Tuning a nanobody against a Mycoplasma phosphoesterase

The target is a predicted phosphoesterase from Mycoplasma mobile. The nanobody's site on it spans one face of a helix and the neighboring strands and loops.

Target sequence: MFHYFHKYLKLFSIIKIMETKKILIVARTYSNRKLLEEIIKKESPNFLIHAGNHEEEIGYMEKYFNQFVNGENDNFDTDLSKIFNVFNFSFHLESNLNLIKITRSNIEKYTSDLAIKSGSKFFIFSNSDEPSVKNEGTIFILNPGSIVKSVWNKFIGSYILVFINGESISVFLKNI

Starting nanobody: EVQLVESGGGLVQAGGSLRLSCVASGIIASNSRLAWYRQPPGNERDWVATIQGSRTKYADSVKGRFTVSRDNAKNTLYLQMNSLEPEDTATYYCWDKNNNIWGQGTLVTVSS

Predicted starting complex, target first:
Amino acid sequence: MFHYFHKYLKLFSIIKIMETKKILIVARTYSNRKLLEEIIKKESPNFLIHAGNHEEEIGYMEKYFNQFVNGENDNFDTDLSKIFNVFNFSFHLESNLNLIKITRSNIEKYTSDLAIKSGSKFFIFSNSDEPSVKNEGTIFILNPGSIVKSVWNKFIGSYILVFINGESISVFLKNI
Amino acid sequence: EVQLVESGGGLVQAGGSLRLSCVASGIIASNSRLAWYRQPPGNERDWVATIQGSRTKYADSVKGRFTVSRDNAKNTLYLQMNSLEPEDTATYYCWDKNNNIWGQGTLVTVSS
């Protein structure tokens, strides 16, 4: 009896590891390499996404991130809008540079319309240090906020984890 | 699953040239981010060049000497390396950043 129970626990652990994929989504790192690298080490993600305002050189971004966009004060060329697949789900990553001209009252409608138009399961953007996670039926709209704590705005630092296990999706807003 | 296989590495004297190839076993989307990295002996893996569509980017240390290109019909990524220096000695890897797939590497040794 105990032998079979132990065998099932090992199999369950192996299956869970093989099926569970972890996506780290960060933004607004503002060249805080130590903090960013601590988060990466802590979370050990399978895929890394940066939504902009990194203030890093291209070599640093290419070393760590599978996908990234530039935001304000990021000083090299990249695409401002990217659609890509991660673990069989579509992701739309949108630079704040495409969103600067959109008013605050229209930003939710604009981002929802883009997500619907692209057919993406996940829409990722960063328009401020304030994080948000929204589930609008079939679409997740994700703003990771900034990893940097701001005492002025009472934001304590944040990032998003997406866990994918087969068809199951879990999204967590993490505080630093 | 798609696999990536690098080839074309070897021993070359400083000032020489090599062309590396990275062949994919399956179709790679034309808009995939593909990149070359290198790992010098005893050091971390460093970024060399990235190509996505027609856009290319290079690390400062190789700009003007290395050229990344792709042949979509052959599912092949290339790295043309000219004016090689001993500092270019490394194992060279290709990476499909969209699918998070690495090749096995090809060793380049540049002798003085």

Both chains are numbered sequentially, without an antibody numbering scheme. All structures and outcomes here come from computation, and none was measured in an experiment.

At the start, binder R33, T50 and K97 surround target E62 on the helix, while binder W47 rests against target I58, G59 and E62. Each mutant is built on and compared with the parent, meaning the best design so far.

1. What does Q52K/N98S do? The mutant is far inferior by the score. In the parent, binder Q52 in CDR2 grazes target D79 and K82, and binder N98 in CDR3 hydrogen-bonds to target Q67. The mutant has no reliable pose, so repulsion from K82 and loss of that bond are only possible causes.

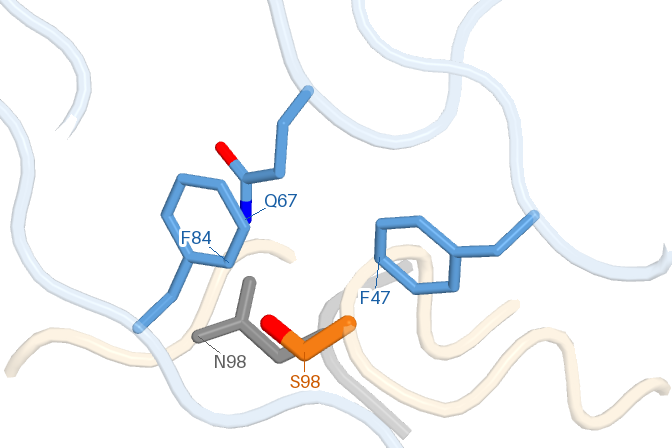
N98S overlaid on the parent's pose near target F47, Q67 and F84, with the old side chain gray, the new one orange and the target blue. The close-ups each come from a single predicted structure, whose polar contacts are dashed; the text goes by what most predictions agree on, which may be fewer bonds.

2. How does R55Y/N98Y fare? It is predicted to diminish binding sharply. Binder R55 in CDR2 had lain against target T78 and formed a salt bridge with D79, which tyrosine cannot do. The hydrogen-bond partner of target Q67 changes too, and with the docking uncertain, neither substitution can be singled out.

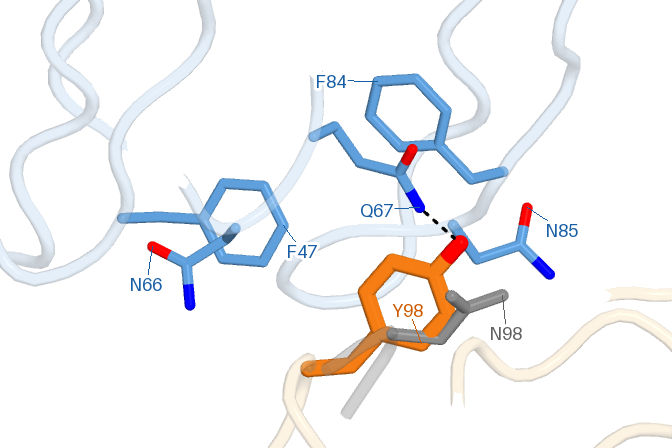
N98Y beside target F47, N66, Q67, F84 and N85.

3. What about K97Y in CDR3? It is predicted to destabilize the complex greatly. The lysine forms a salt bridge with target E62, hydrogen-bonds to the backbone of E62 and F65, and touches N66. No dependable pose emerges for tyrosine, which probably suits this cluster of oxygens less than a compact positive group does.

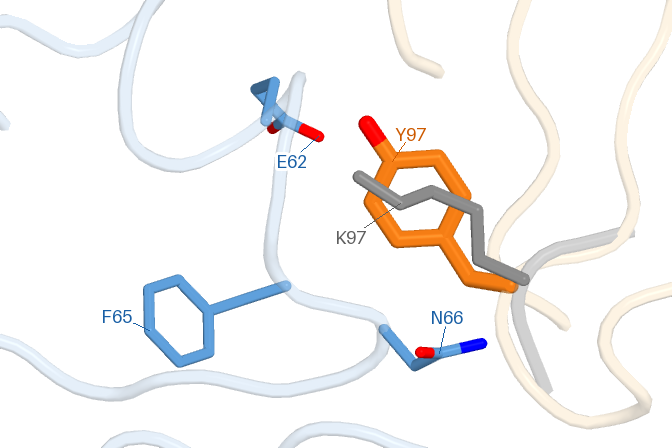
K97Y overlaid on the parent's pose, with target E62, F65 and N66.

4. Does R33K/R55Q change anything? The mutant is about level with the parent by the score and is not kept. Lysine at CDR1 position 33 preserves the salt bridge to target E62 but drops a hydrogen bond to the N66 backbone. Binder Q55 still touches target T78, without the bridge to D79. Those two lost contacts appear dispensable in this combination.

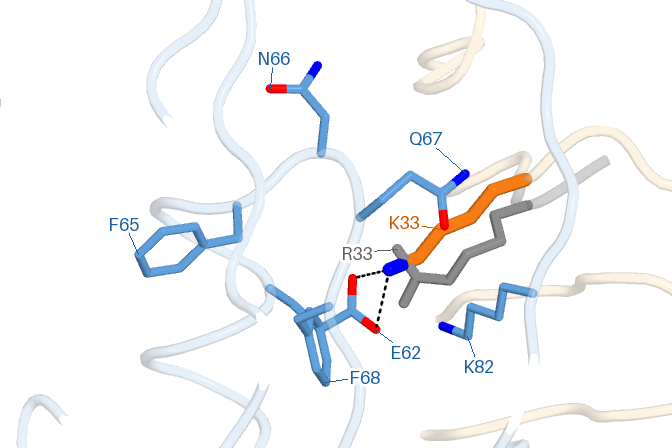
R33K among target E62, N66, F68 and K82.

5. What follows from R33S/K97F? Affinity is expected to be greatly reduced. Both original side chains form salt bridges with target E62, and neither replacement is charged. Leaving that acid uncompensated is a plausible cause, though the mutant cannot be placed with confidence.

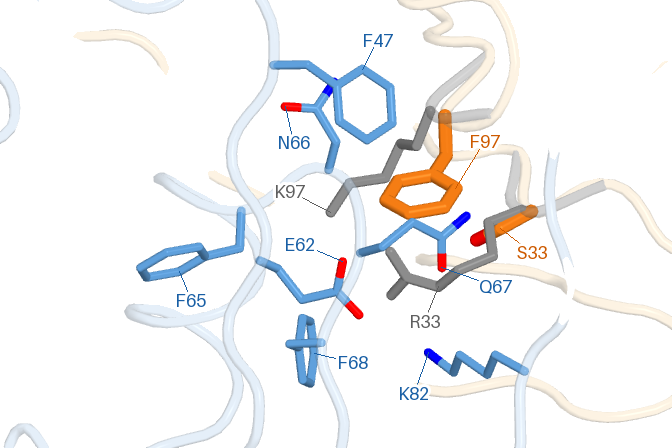
R33S/K97F overlaid on the parent's pose, near target E62, F65, N66 and F68.

6. How does T50D in CDR2 compare? By the score it is far inferior. The threonine touches and hydrogen-bonds to target E62. Aspartate would set one negative charge against another, although there is no trustworthy pose to confirm this.

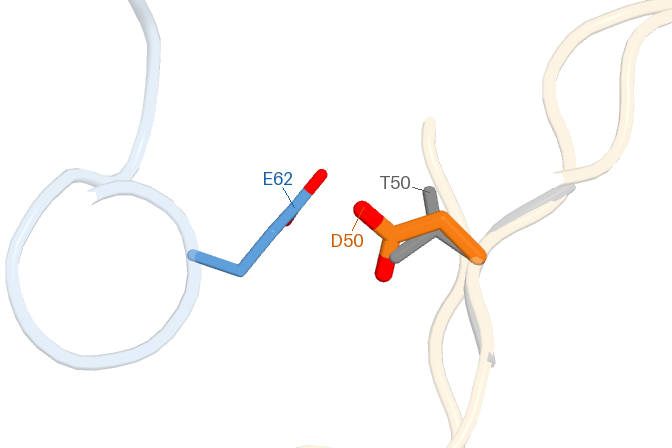
T50D overlaid on the parent's pose beside target E62.

7. What happens with N100W in CDR3? It is predicted to diminish binding. The asparagine hydrogen-bonds to the backbone of target N46. The mutant's placement is uncertain, but a bulky ring may be unable to reproduce that small polar contact.

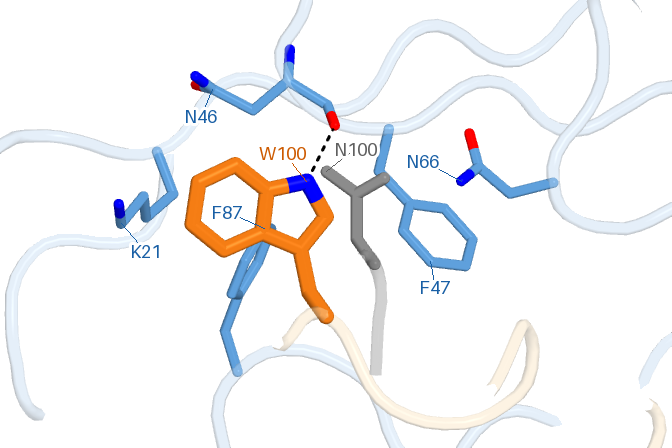
N100W near target K21, N46, F47, N66 and F87.

8. And W95K, also in CDR3? This substitution is predicted to stabilize the complex, and the mutant becomes the parent. The tryptophan only brushes target E62 and N66, and the lysine only N66. These contacts do not explain the gain, though extra positive charge near E62 might help.

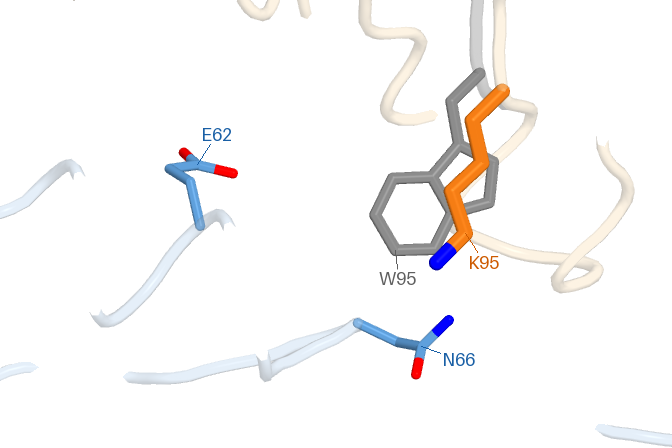
W95K with target E62 and N66.

9. What does Q52E bring? It is expected to enhance affinity and is carried forward. In this parent the glutamine has no lasting target contact, whereas glutamate forms a salt bridge with target K82. An acid may also ease the repulsion between K82 and binder R33. Elsewhere, binder R33 gains contact with target F68, and binder R55 with target T78.

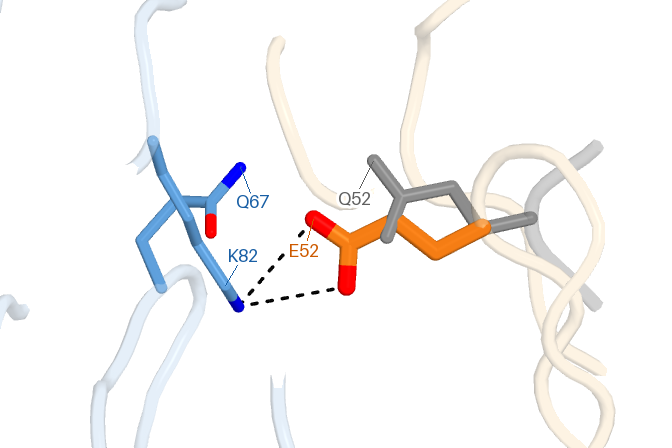
Q52E with target Q67 and K82.

10. Where does S32Y/K57R land? It is superior by the score and becomes the parent. Binder position 32 makes no steady contact before or after. At CDR2 position 57, arginine keeps the contact with target I58 and the hydrogen bond to the D77 backbone, and adds a salt bridge to E62. That bridge may contribute, but the two substitutions are not tested apart.

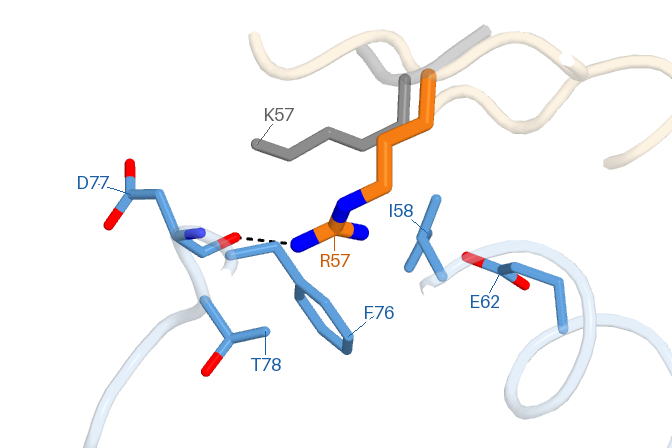
K57R among target I58, E62 and D77.

11. What is the effect of K97R? It is predicted to destabilize the complex severely. Arginine retains the salt bridge to target E62 and the hydrogen bond to the F65 backbone, but loses hydrogen bonds to the E62 backbone and to N66. Charge alone seems insufficient: the broad, flat end of arginine probably fits less well than lysine's small tip.

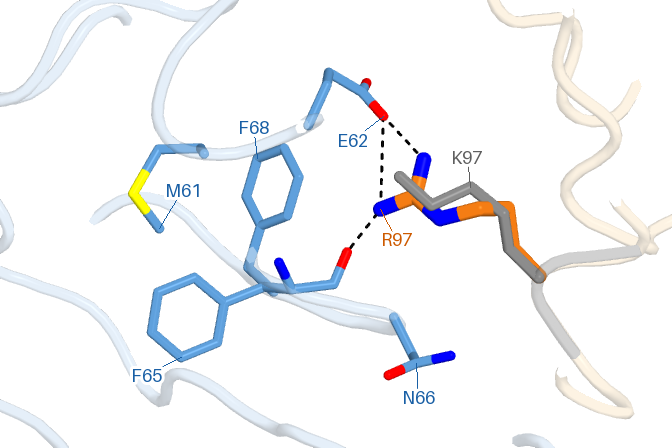
K97R beside target E62, F65 and N66.

12. How does R33N/E52D turn out? It is expected to reduce affinity substantially. Binder D52 still pairs with target K82, and binder N33 still bonds to the target N66 backbone, but the arginine's bridge to target E62 and contact with F68 vanish. Binder K97 and R57 also lose bonds to the target backbone, and binder R55 loses a bridge to target D77. The missing charge at 33 is a suspect, but so is the shorter acid at 52.

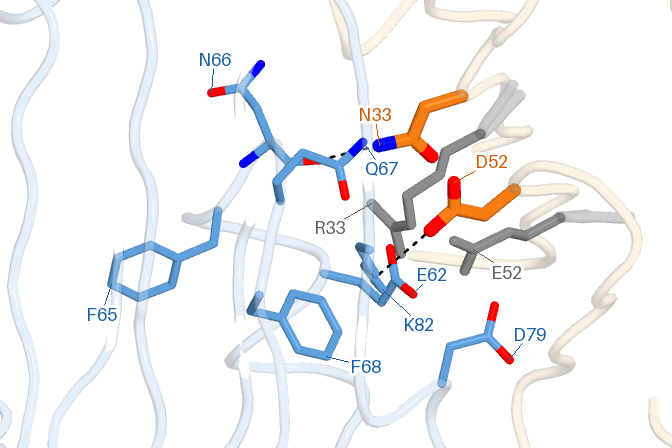
R33N/E52D with target E62, N66, F68, D79 and K82.

13. What of E52H? The mutant is far inferior by the score. Histidine gives up the salt bridge to target K82 and merely skims D79. Binder R33, R55 and R57 each lose a contact, and a new bridge from binder D46 to target K63 apparently cannot compensate. The glutamate may help seat this whole side of the interface.

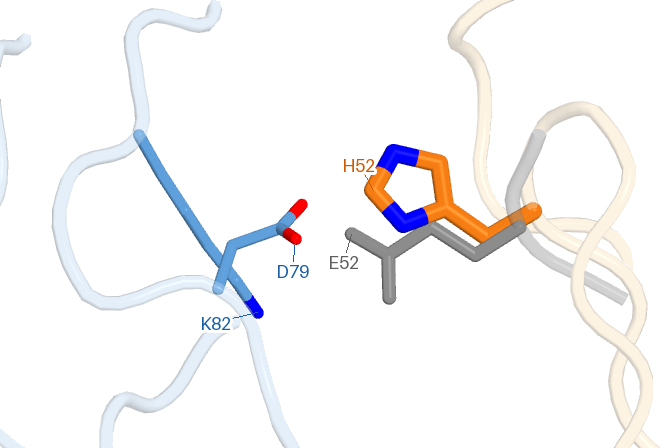
E52H with target D79 and K82.

14. Does R57M make a difference? Predicted binding is essentially unchanged, so the parent stays. Methionine still lies against target I58 but loses the bridge to E62 and the bond to the D77 backbone, while binder R33 loses contact with target F68. The arginine's polar contacts therefore seem to add little.

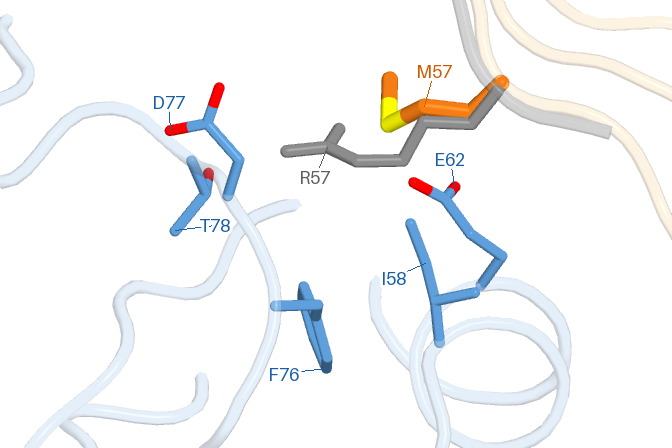
R57M near target I58, E62 and D77.

15. What comes of R57S/N99R? The pair is predicted to boost binding and is kept. Serine sheds the arginine's polar contacts and only just reaches target I58, while CDR3 position 99 has no persistent contact in either form. The contacts do not account for the gain, and neither substitution can take the credit alone.

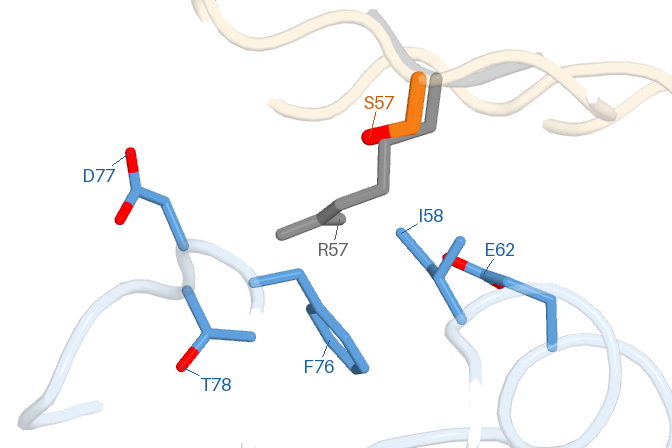
R57S near target I58, E62 and D77.

The best design is mutant 15, which carries S32Y/Q52E/K57S/W95K/N99R relative to the start. It is far superior to the starting nanobody by the score, and its interface is predicted with confidence.

Final nanobody: EVQLVESGGGLVQAGGSLRLSCVASGIIASNYRLAWYRQPPGNERDWVATIEGSRTSYADSVKGRFTVSRDNAKNTLYLQMNSLEPEDTATYYCKDKNRNIWGQGTLVTVSS

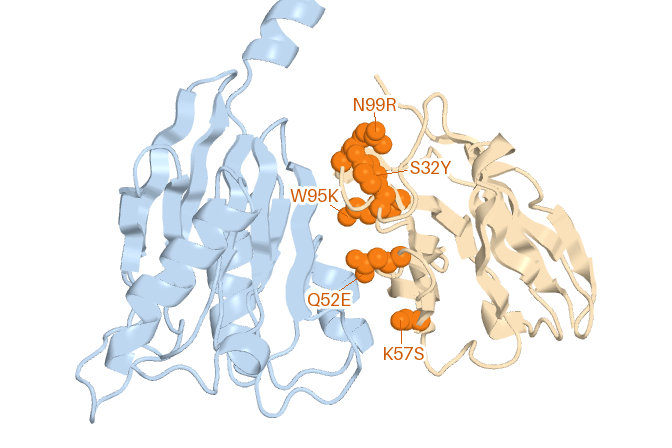
The final complex, with the target pale blue, the binder pale orange and side chains that differ from the start as orange spheres.

The predictions favor a binder organized around target E62, with lysine at binder position 97, a positive side chain at 33 and a neutral hydrogen-bond donor such as threonine at 50. They also favor glutamate at binder 52 to meet target K82, and lysine over tryptophan at binder 95. Binder position 57 tolerates varied side chains.

The binder's asparagines at 98 and 100 supply hydrogen bonds to target Q67, N46 and N66, although 98 is never changed alone. Its framework residues Y37, E44 and W47 hold the target helix through a backbone hydrogen bond, a salt bridge to K63 and aromatic packing, but remain untested. On the binder, the predictions argue against an acid at 50, histidine at 52, arginine or an aromatic ring at 97, and tryptophan at 100.